Designing a minibinder against a bacterial YbaK/aminoacyl-tRNA synthetase-associated domain-containing protein

Target sequence: MDETTKFNSNDAVISELNNLEVEYEIMPCDPELADTANFCAHYGISPEDSANAILVVGKSDPKIFALCLLLATHRLDVNGAVRKKLGSKKASFASGDETESITGMIVGGVTPFGLPESLPIWIDKAVMERNLIIVGGGSRDQKIKINPNALLSLRDVEIIEDLAKIPEDS

Starting binder: EEEDDYDELVEAMKKLVRQMLKNGTSVEDMVSVMKKLLEKIDDEYMAYILYQQFYFFLQRLLRRQ

Modelled complex:
């Protein structure tokens, strides 16, 4: 392992979790299986209890970023709710490079914990309705299992009723 | 214009999955086709999310059988 000055997103994640003084579980996982679909299939986790943290960007100048947390079974309303909340004419997912630059985390490891204070966090209401959720752990080799009420202790958090939509089956 | 619309890609993916199911395509073949199509997407985050949408959409459709 490289022990030098790389972003220590795991340290920031763990420090914030400990400061919240809530029960949480670190779930080790194979980094090759960190993507939510693979993780759920391999570790027997219900997708309805898995949440994705996704960095979004408004295509203004300068760009405006926010982190969205939604259940893995849901579809983020990028062109509607996200775009409108960003106040931009166009919105999209941030690139992998933008995500790493802003959060210190790579795709498959992004989490709402340990983020820069300046980054807004928007949580789809359906996440708060679960008894427990599994989210990224700041790196691809771990996930966090936690009661979603812990999210309410984060700075600059908003719960949004229709940030994500339940996908249609037909 | 230059950037693919996420919503359009999701709907195109759903249409493709429905067509492959109608044609009797095996689950293994559907996964293989989708992985190959998503390899052509340069945006790592877009590809990651589209695969997730495909996988759970397929799983929901298969539960109905």
């Amino acid at each position: 392992m490289d022990e030098t000055t790389k972003f220590n997103s795991n340290d920031a994640v763990i420090s914030e979790l400990n400061n919240l003084e809530v029960e949480y579980e670190i779930m080790p996982c194979d980094p090759e299986l960190a993507d939510t679909a693979n993780f759920c299939a391999h570790y027997g986790i219900s997708p309805e209890d898995s949440a994705n943290a996704i960095l979004v960007v408004g295509k203004s100048d300068p760009k405006i970023f926010a982190l969205c947390l939604l259940l893995a079974t849901h579809r983020l309303d990028v062109n509607g709710a996200v775009r409108k909340k960003l106040g931009s004419k166009k919105a999209s997912f941030a690139s992998g490079d933008e995500t790493e630059s802003i959060t210190g985390m790579i795709v498959g490891g992004v989490t709402p914990f340990g983020l820069p204070e300046s980054l807004p966090i928007w949580i789809d209401k359906a996440v708060m309705e679960r008894n427990l959720i599994i989210v990224g752990g700041g790196s691809r080799d771990q996930k966090i299992k936690i009661n979603p009420n812990a999210l309410l202790s984060l700075r600059d958090v908003e719960i949004i009723e229709d940030l994500a939509k339940i996908p249609e089956d037909s | 214009e230059e950037e693919d619309d996420y919503d359009e890609l999701v709907e195109a993916m759903k249409k493709l999955v429905r067509q492959m199911l109608k044609n009797g395509t095996s689950v293994e073949d559907m996964v293989s086709v989708m992985k190959k199509l998503l390899e052509k997407i340069d945006d790592e985050y877009m590809a990651y999310i589209l695969y997730q949408q495909f996988y759970f959409f397929l799983q929901r459709l298969l539960r109905r059988q």

Every structure and outcome here comes from prediction, and none from measurement.

1. What does E1L+E44L do to the starting binder, our first template? It is expected to make little difference. Binder position 1 holds no lasting contact with either side chain. E44, in helix 3, rests against target V107, and leucine gives up that contact at no evident cost. The template stays.

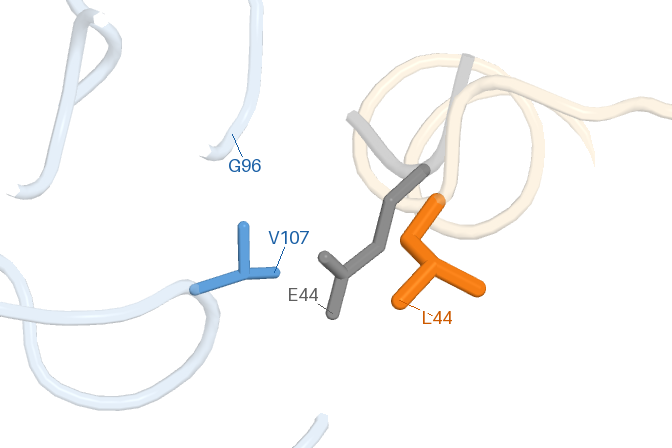
E44L near target G96 and V107, with the old side chain in gray, the new one in orange and target residues in blue. In every panel, a dashed line is a polar contact in that particular model; the text follows the consensus of the predictions, so the two can differ.

2. How does E11Y+Y55R fare? The pair is expected to hurt and is dropped. In the template, E11 in helix 1 forms a salt bridge with target R75, while Y55 in helix 3 lies against target A37. The mutant cannot be placed reliably on the target, so losing those contacts is only a possible explanation.

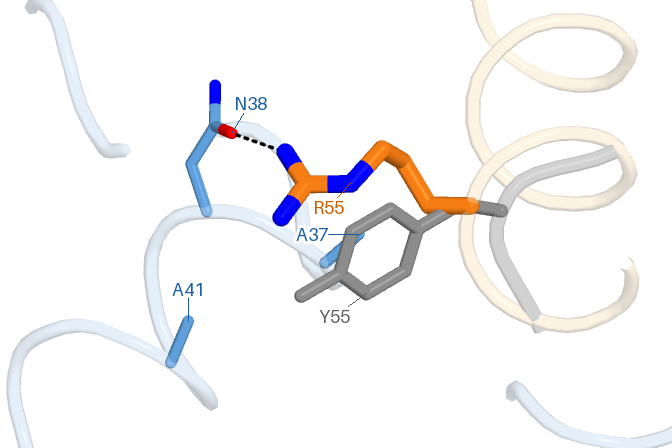
Y55R beside target A37, N38 and A41.

3. What about D43N+Q52D? This is expected to help greatly, and it becomes the template. In a binder loop, D43 only grazes target S95, whereas asparagine hydrogen-bonds to the backbone of target F93. In helix 3, Q52 bonds to target T36, N52 and A72; the shorter aspartate keeps the N52 bond and reaches the backbone of target A37. Asparagine adds a hydrogen-bond donor and aspartate is a good acceptor, so either mutation may suit the exposed backbone better.

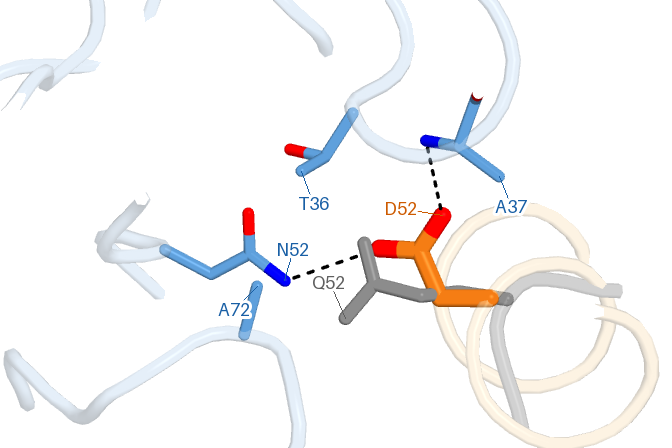
Q52D among target T36, A37, N52 and A72.

4. Where does D5S+K14P+E44Q+R64N take us? It is expected to hurt badly and is discarded. Serine loses D5's hydrogen bond to target N79, Q44 still touches target V107, and N64 gives up a faint contact with the target's tail. Proline removes a positive charge near target R75, but lacks the backbone NH that a helix needs. Distortion of helix 1 is a plausible cause, since binder D7 also loses its backbone hydrogen bond to R75.

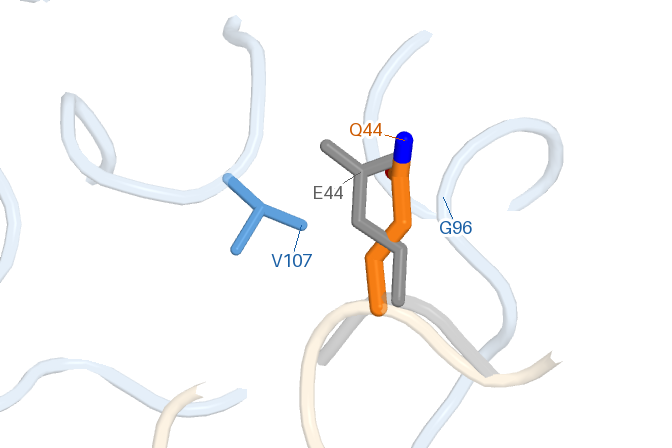
E44Q next to target G96 and V107.

5. Does V10E+Y45Q shift the balance? No appreciable change is expected, and the template stands. Glutamate keeps V10's packing against target R75 and adds a salt bridge. In helix 3, glutamate touches the same target residues that Y45 packs against, and trades a backbone bond at target A53 for bonds to A94 and T99. Elsewhere, binder Y6 leaves target V78, so gains and losses may cancel.

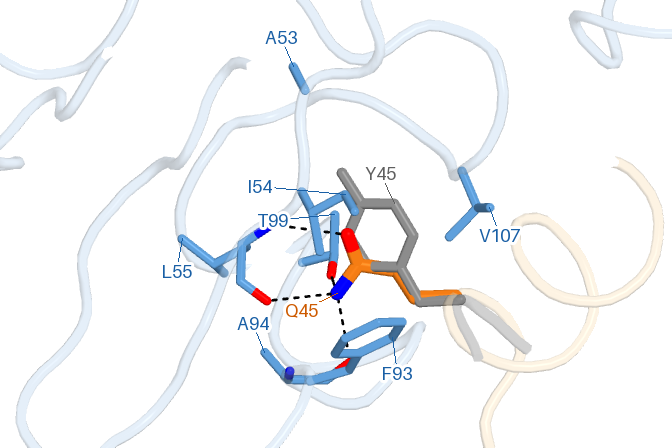
Y45Q with target A53, I54, L55, F93, A94, T99 and V107.

6. What follows from M46V+D52F? The mutations are expected to hurt severely, and neither is kept. Valine, like M46, lies against target F93. Phenylalanine settles against target N52 and A72, but cannot make the aspartate's hydrogen bonds to N52 and the A37 backbone. Binder Y48 also loses hold of target D35 and T36. This patch appears to prefer a small polar partner to a bulky ring.

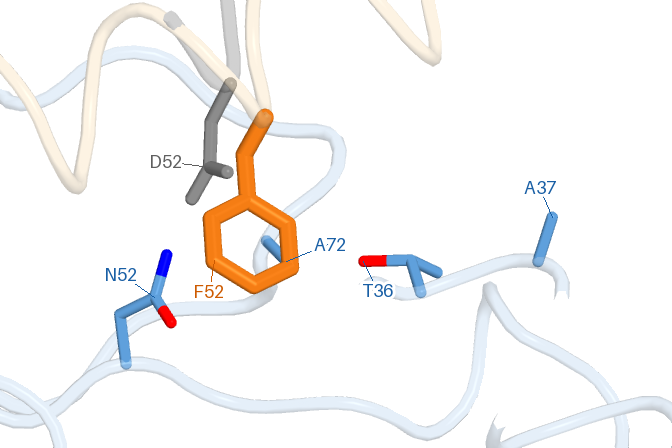
D52F among target T36, A37, N52 and A72.

7. And F57M+R60F, farther along helix 3? Expect it to hurt a great deal, leaving the template in place. Neither side chain at binder position 57 makes a stable contact here. R60 rests on target P167, while its replacement meets target D169. A nonpolar ring may suit that acidic tail less than arginine does, though the contacts hardly account for so large a drop.

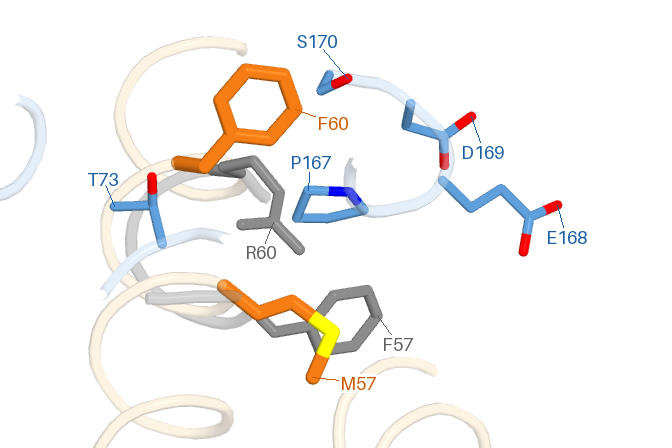
R60F and F57M near target T73 and P167 through S170.

8. How does the template respond to Y6R+Q53D? The pair is expected to hurt heavily and is set aside. Y6, in helix 1, covers the hydrophobic target residues V78 and F93; arginine instead lies against the like-charged target R75. D53 gains a salt bridge to R75 but loses glutamine's bond to the target H74 backbone. Binder D5 and D7 also release target N79, suggesting that helix 1 is less well seated.

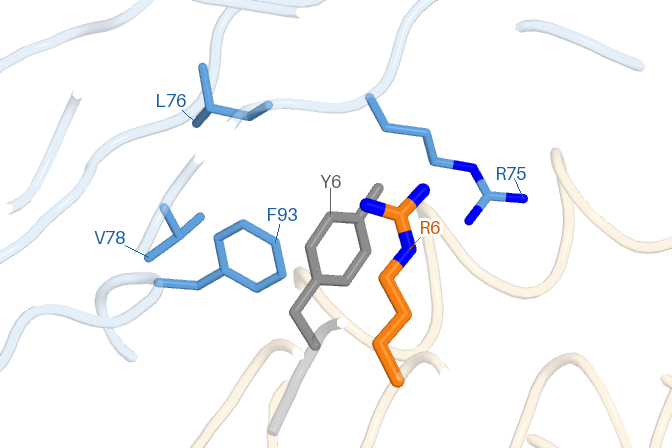
Y6R beside target R75, L76, V78 and F93.

9. What happens with V10L+Y45Q? It is expected to help, and both mutations join the template. Leucine, like valine, leans on target R75. Q45 again bonds to target T99 and the backbones of L55 and A94. This design differs from that of trial 5 only at position 10, so leucine seems preferable to glutamate there, perhaps because it fits the hydrocarbon stem of the arginine. What Y45Q does alone remains untested.

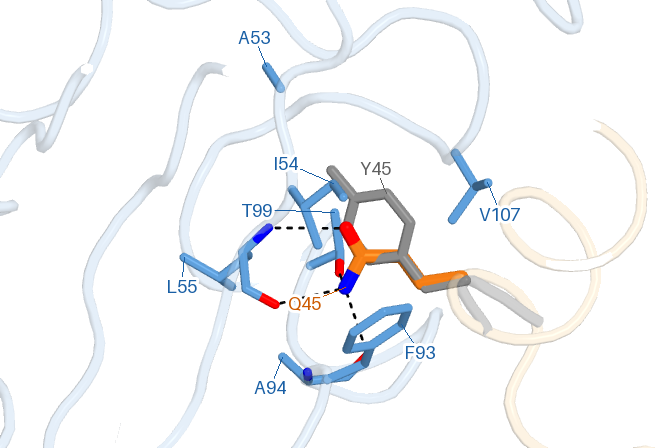
Y45Q surrounded by target I54, L55, A94, T99 and V107.

10. What should we make of K14E+N43Q? The expected effect is neutral, so neither carries forward. E14 turns a like-charge encounter with target R75 into a salt bridge, and Q43 adds a backbone bond at target A94 to the one at F93. However, binder D7 and E11 lose their own bridges to R75, as though the acids compete for one partner.

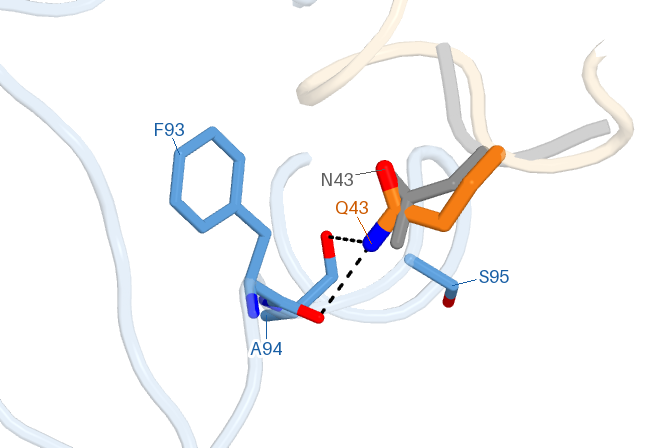
N43Q alongside target F93, A94 and S95.

11. Does E2L+Q53K alter the picture? It is expected neither to help nor to hurt, and the template is unchanged. Binder position 2 stays free of lasting contacts. Lysine reproduces glutamine's bonds to the backbones of target A72 and H74. Position 53 may therefore mainly need a hydrogen-bond donor, which the aspartate of trial 8 cannot supply.

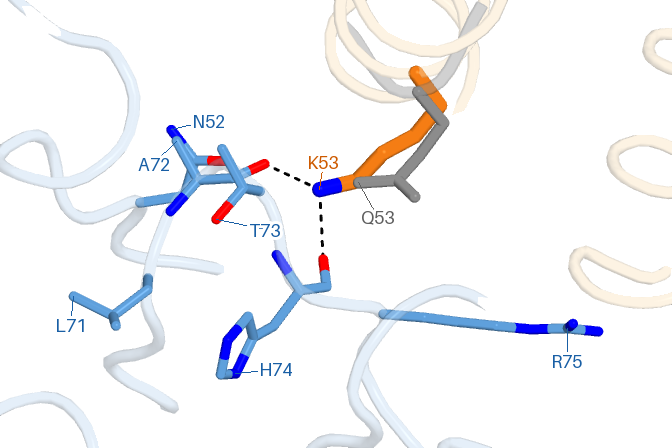
Q53K near target N52 and L71 through R75.

12. What comes of Y6K+I49V? This combination is expected to hurt sharply and is rejected. K6 still touches target F93 but brings positive charge near target R75. In helix 3, the smaller valine keeps target I54 and F93 while losing target N52. As in trial 8, binder D5 and D7 let go of target N79, which casts suspicion on a cation at position 6, although neither trial isolates it.

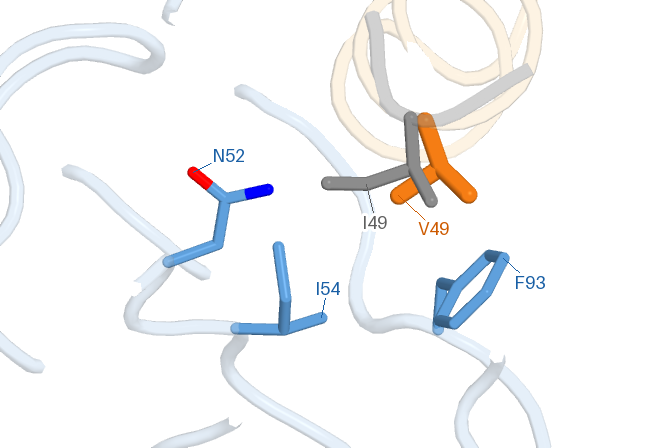
I49V against target N52, I54 and F93.

13. How about E2K+D4E+L37V+E39A? Together they are expected to help, and they give us a new template. These binder positions, in the opening loop and helix 2, have no lasting target contact beforehand, and afterward only E4 brushes target S92. Elsewhere, binder E44 gains a salt bridge to target R140, and Y48 exchanges its bond to target T36 for one to the D35 backbone. The benefit may be indirect, as the mutated residues' own contacts do not explain it.

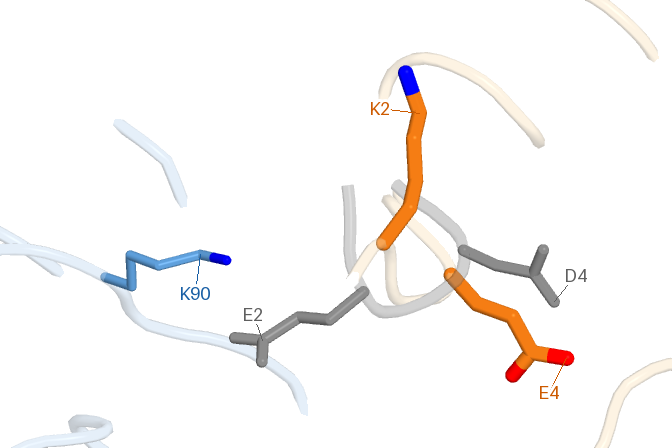
D4E and E2K shown with target K90.

14. What does M30I+Y48S bring? Little change is expected, and we keep the template. Binder position 30, in helix 2, has no settled target contact either way. Y48 spreads across target A34, D35, V107 and G108, whereas serine simply hydrogen-bonds to D35. For all the surface it covers, the ring appears dispensable here.

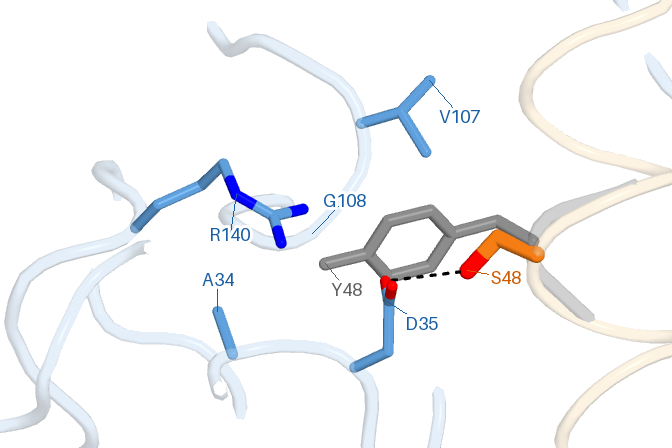
Y48S with target A34, D35, V107, G108 and R140.

15. How does Y48F+I49Y compare? It is expected to perform about like the template and is not adopted. F48 preserves tyrosine's packing but loses the bond to the target D35 backbone. Y49 retains isoleucine's contacts with target N52, I54 and F93 and adds a bond to the target A53 backbone. There seems to be room for a ring at position 49, without a net gain from the pair.

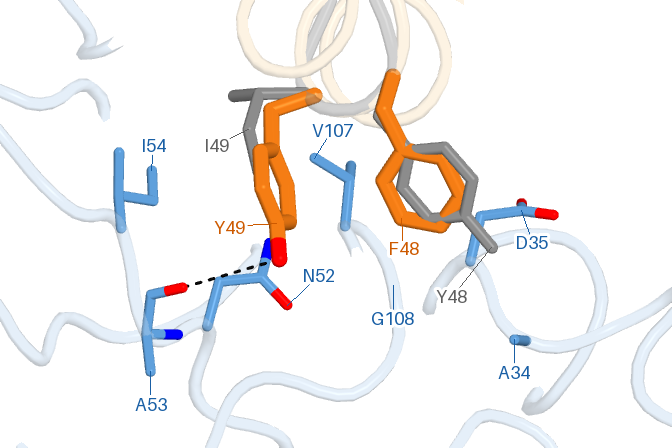
Y48F and I49Y among target A34, D35, N52, A53, I54 and V107.

16. What is the effect of E3L+E11K+R18K+F56L? The set is expected to hurt and is left behind. Binder positions 3 and 11 lose their salt bridges to target K59 and R75, respectively. K18 only skims target S170, whose backbone the arginine bonds to. L56 keeps target A37 and P47 but misses T36, A72 and T73, which phenylalanine reaches. Any of these losses could contribute.

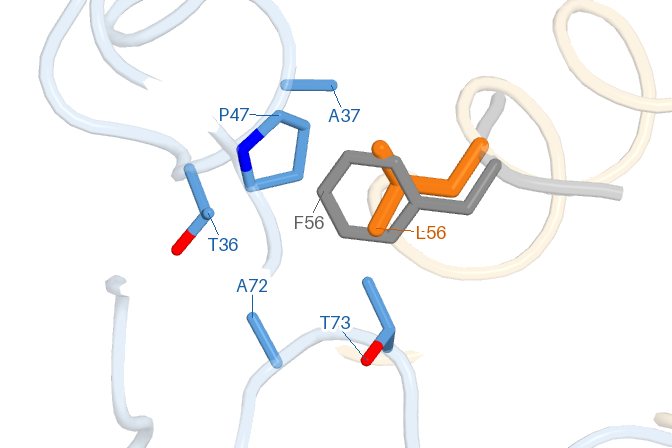
F56L beside target T36, A37, P47, A72 and T73.

The best design is the template from trial 13, carrying E2K+D4E+V10L+L37V+E39A+D43N+Y45Q+Q52D. Its interface is predicted with confidence, and it is expected to bind far better than the starting binder.

Final sequence: EKEEDYDELLEAMKKLVRQMLKNGTSVEDMVSVMKKVLAKIDNEQMAYILYDQFYFFLQRLLRRQ

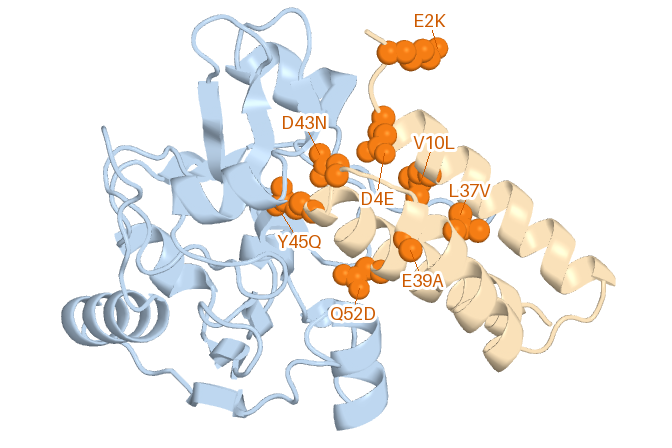
The final complex, with the target in pale blue, the binder in pale orange and side chains that differ from the start as orange spheres.

So what does this target want? The predictions favor a binder whose helix 3 and preceding loop offer polar side chains to the target's backbone: an amide at 43 for target F93, glutamine at 45 for L55 and A94, aspartate at 52 for T36 and A37, and a donor at 53 for A72 and H74. Around these, binder I49 covers target I54 and F93, and F56 spans the patch around target P47, while position 48 tolerates both small and aromatic residues. Along helix 1, the favored designs have tyrosine at 6 against target V78 and F93, with leucine at 10 and acids at 7 and 11 around target R75.

Because the mutations come in groups, individual preferences remain inferences. Within that limit, the predictions argue against positive charge at binder position 6, proline in helix 1, a bulky ring at 52, and replacing E11 or the F57 and R60 pair. They also show no clear reward for crowding more acids around target R75.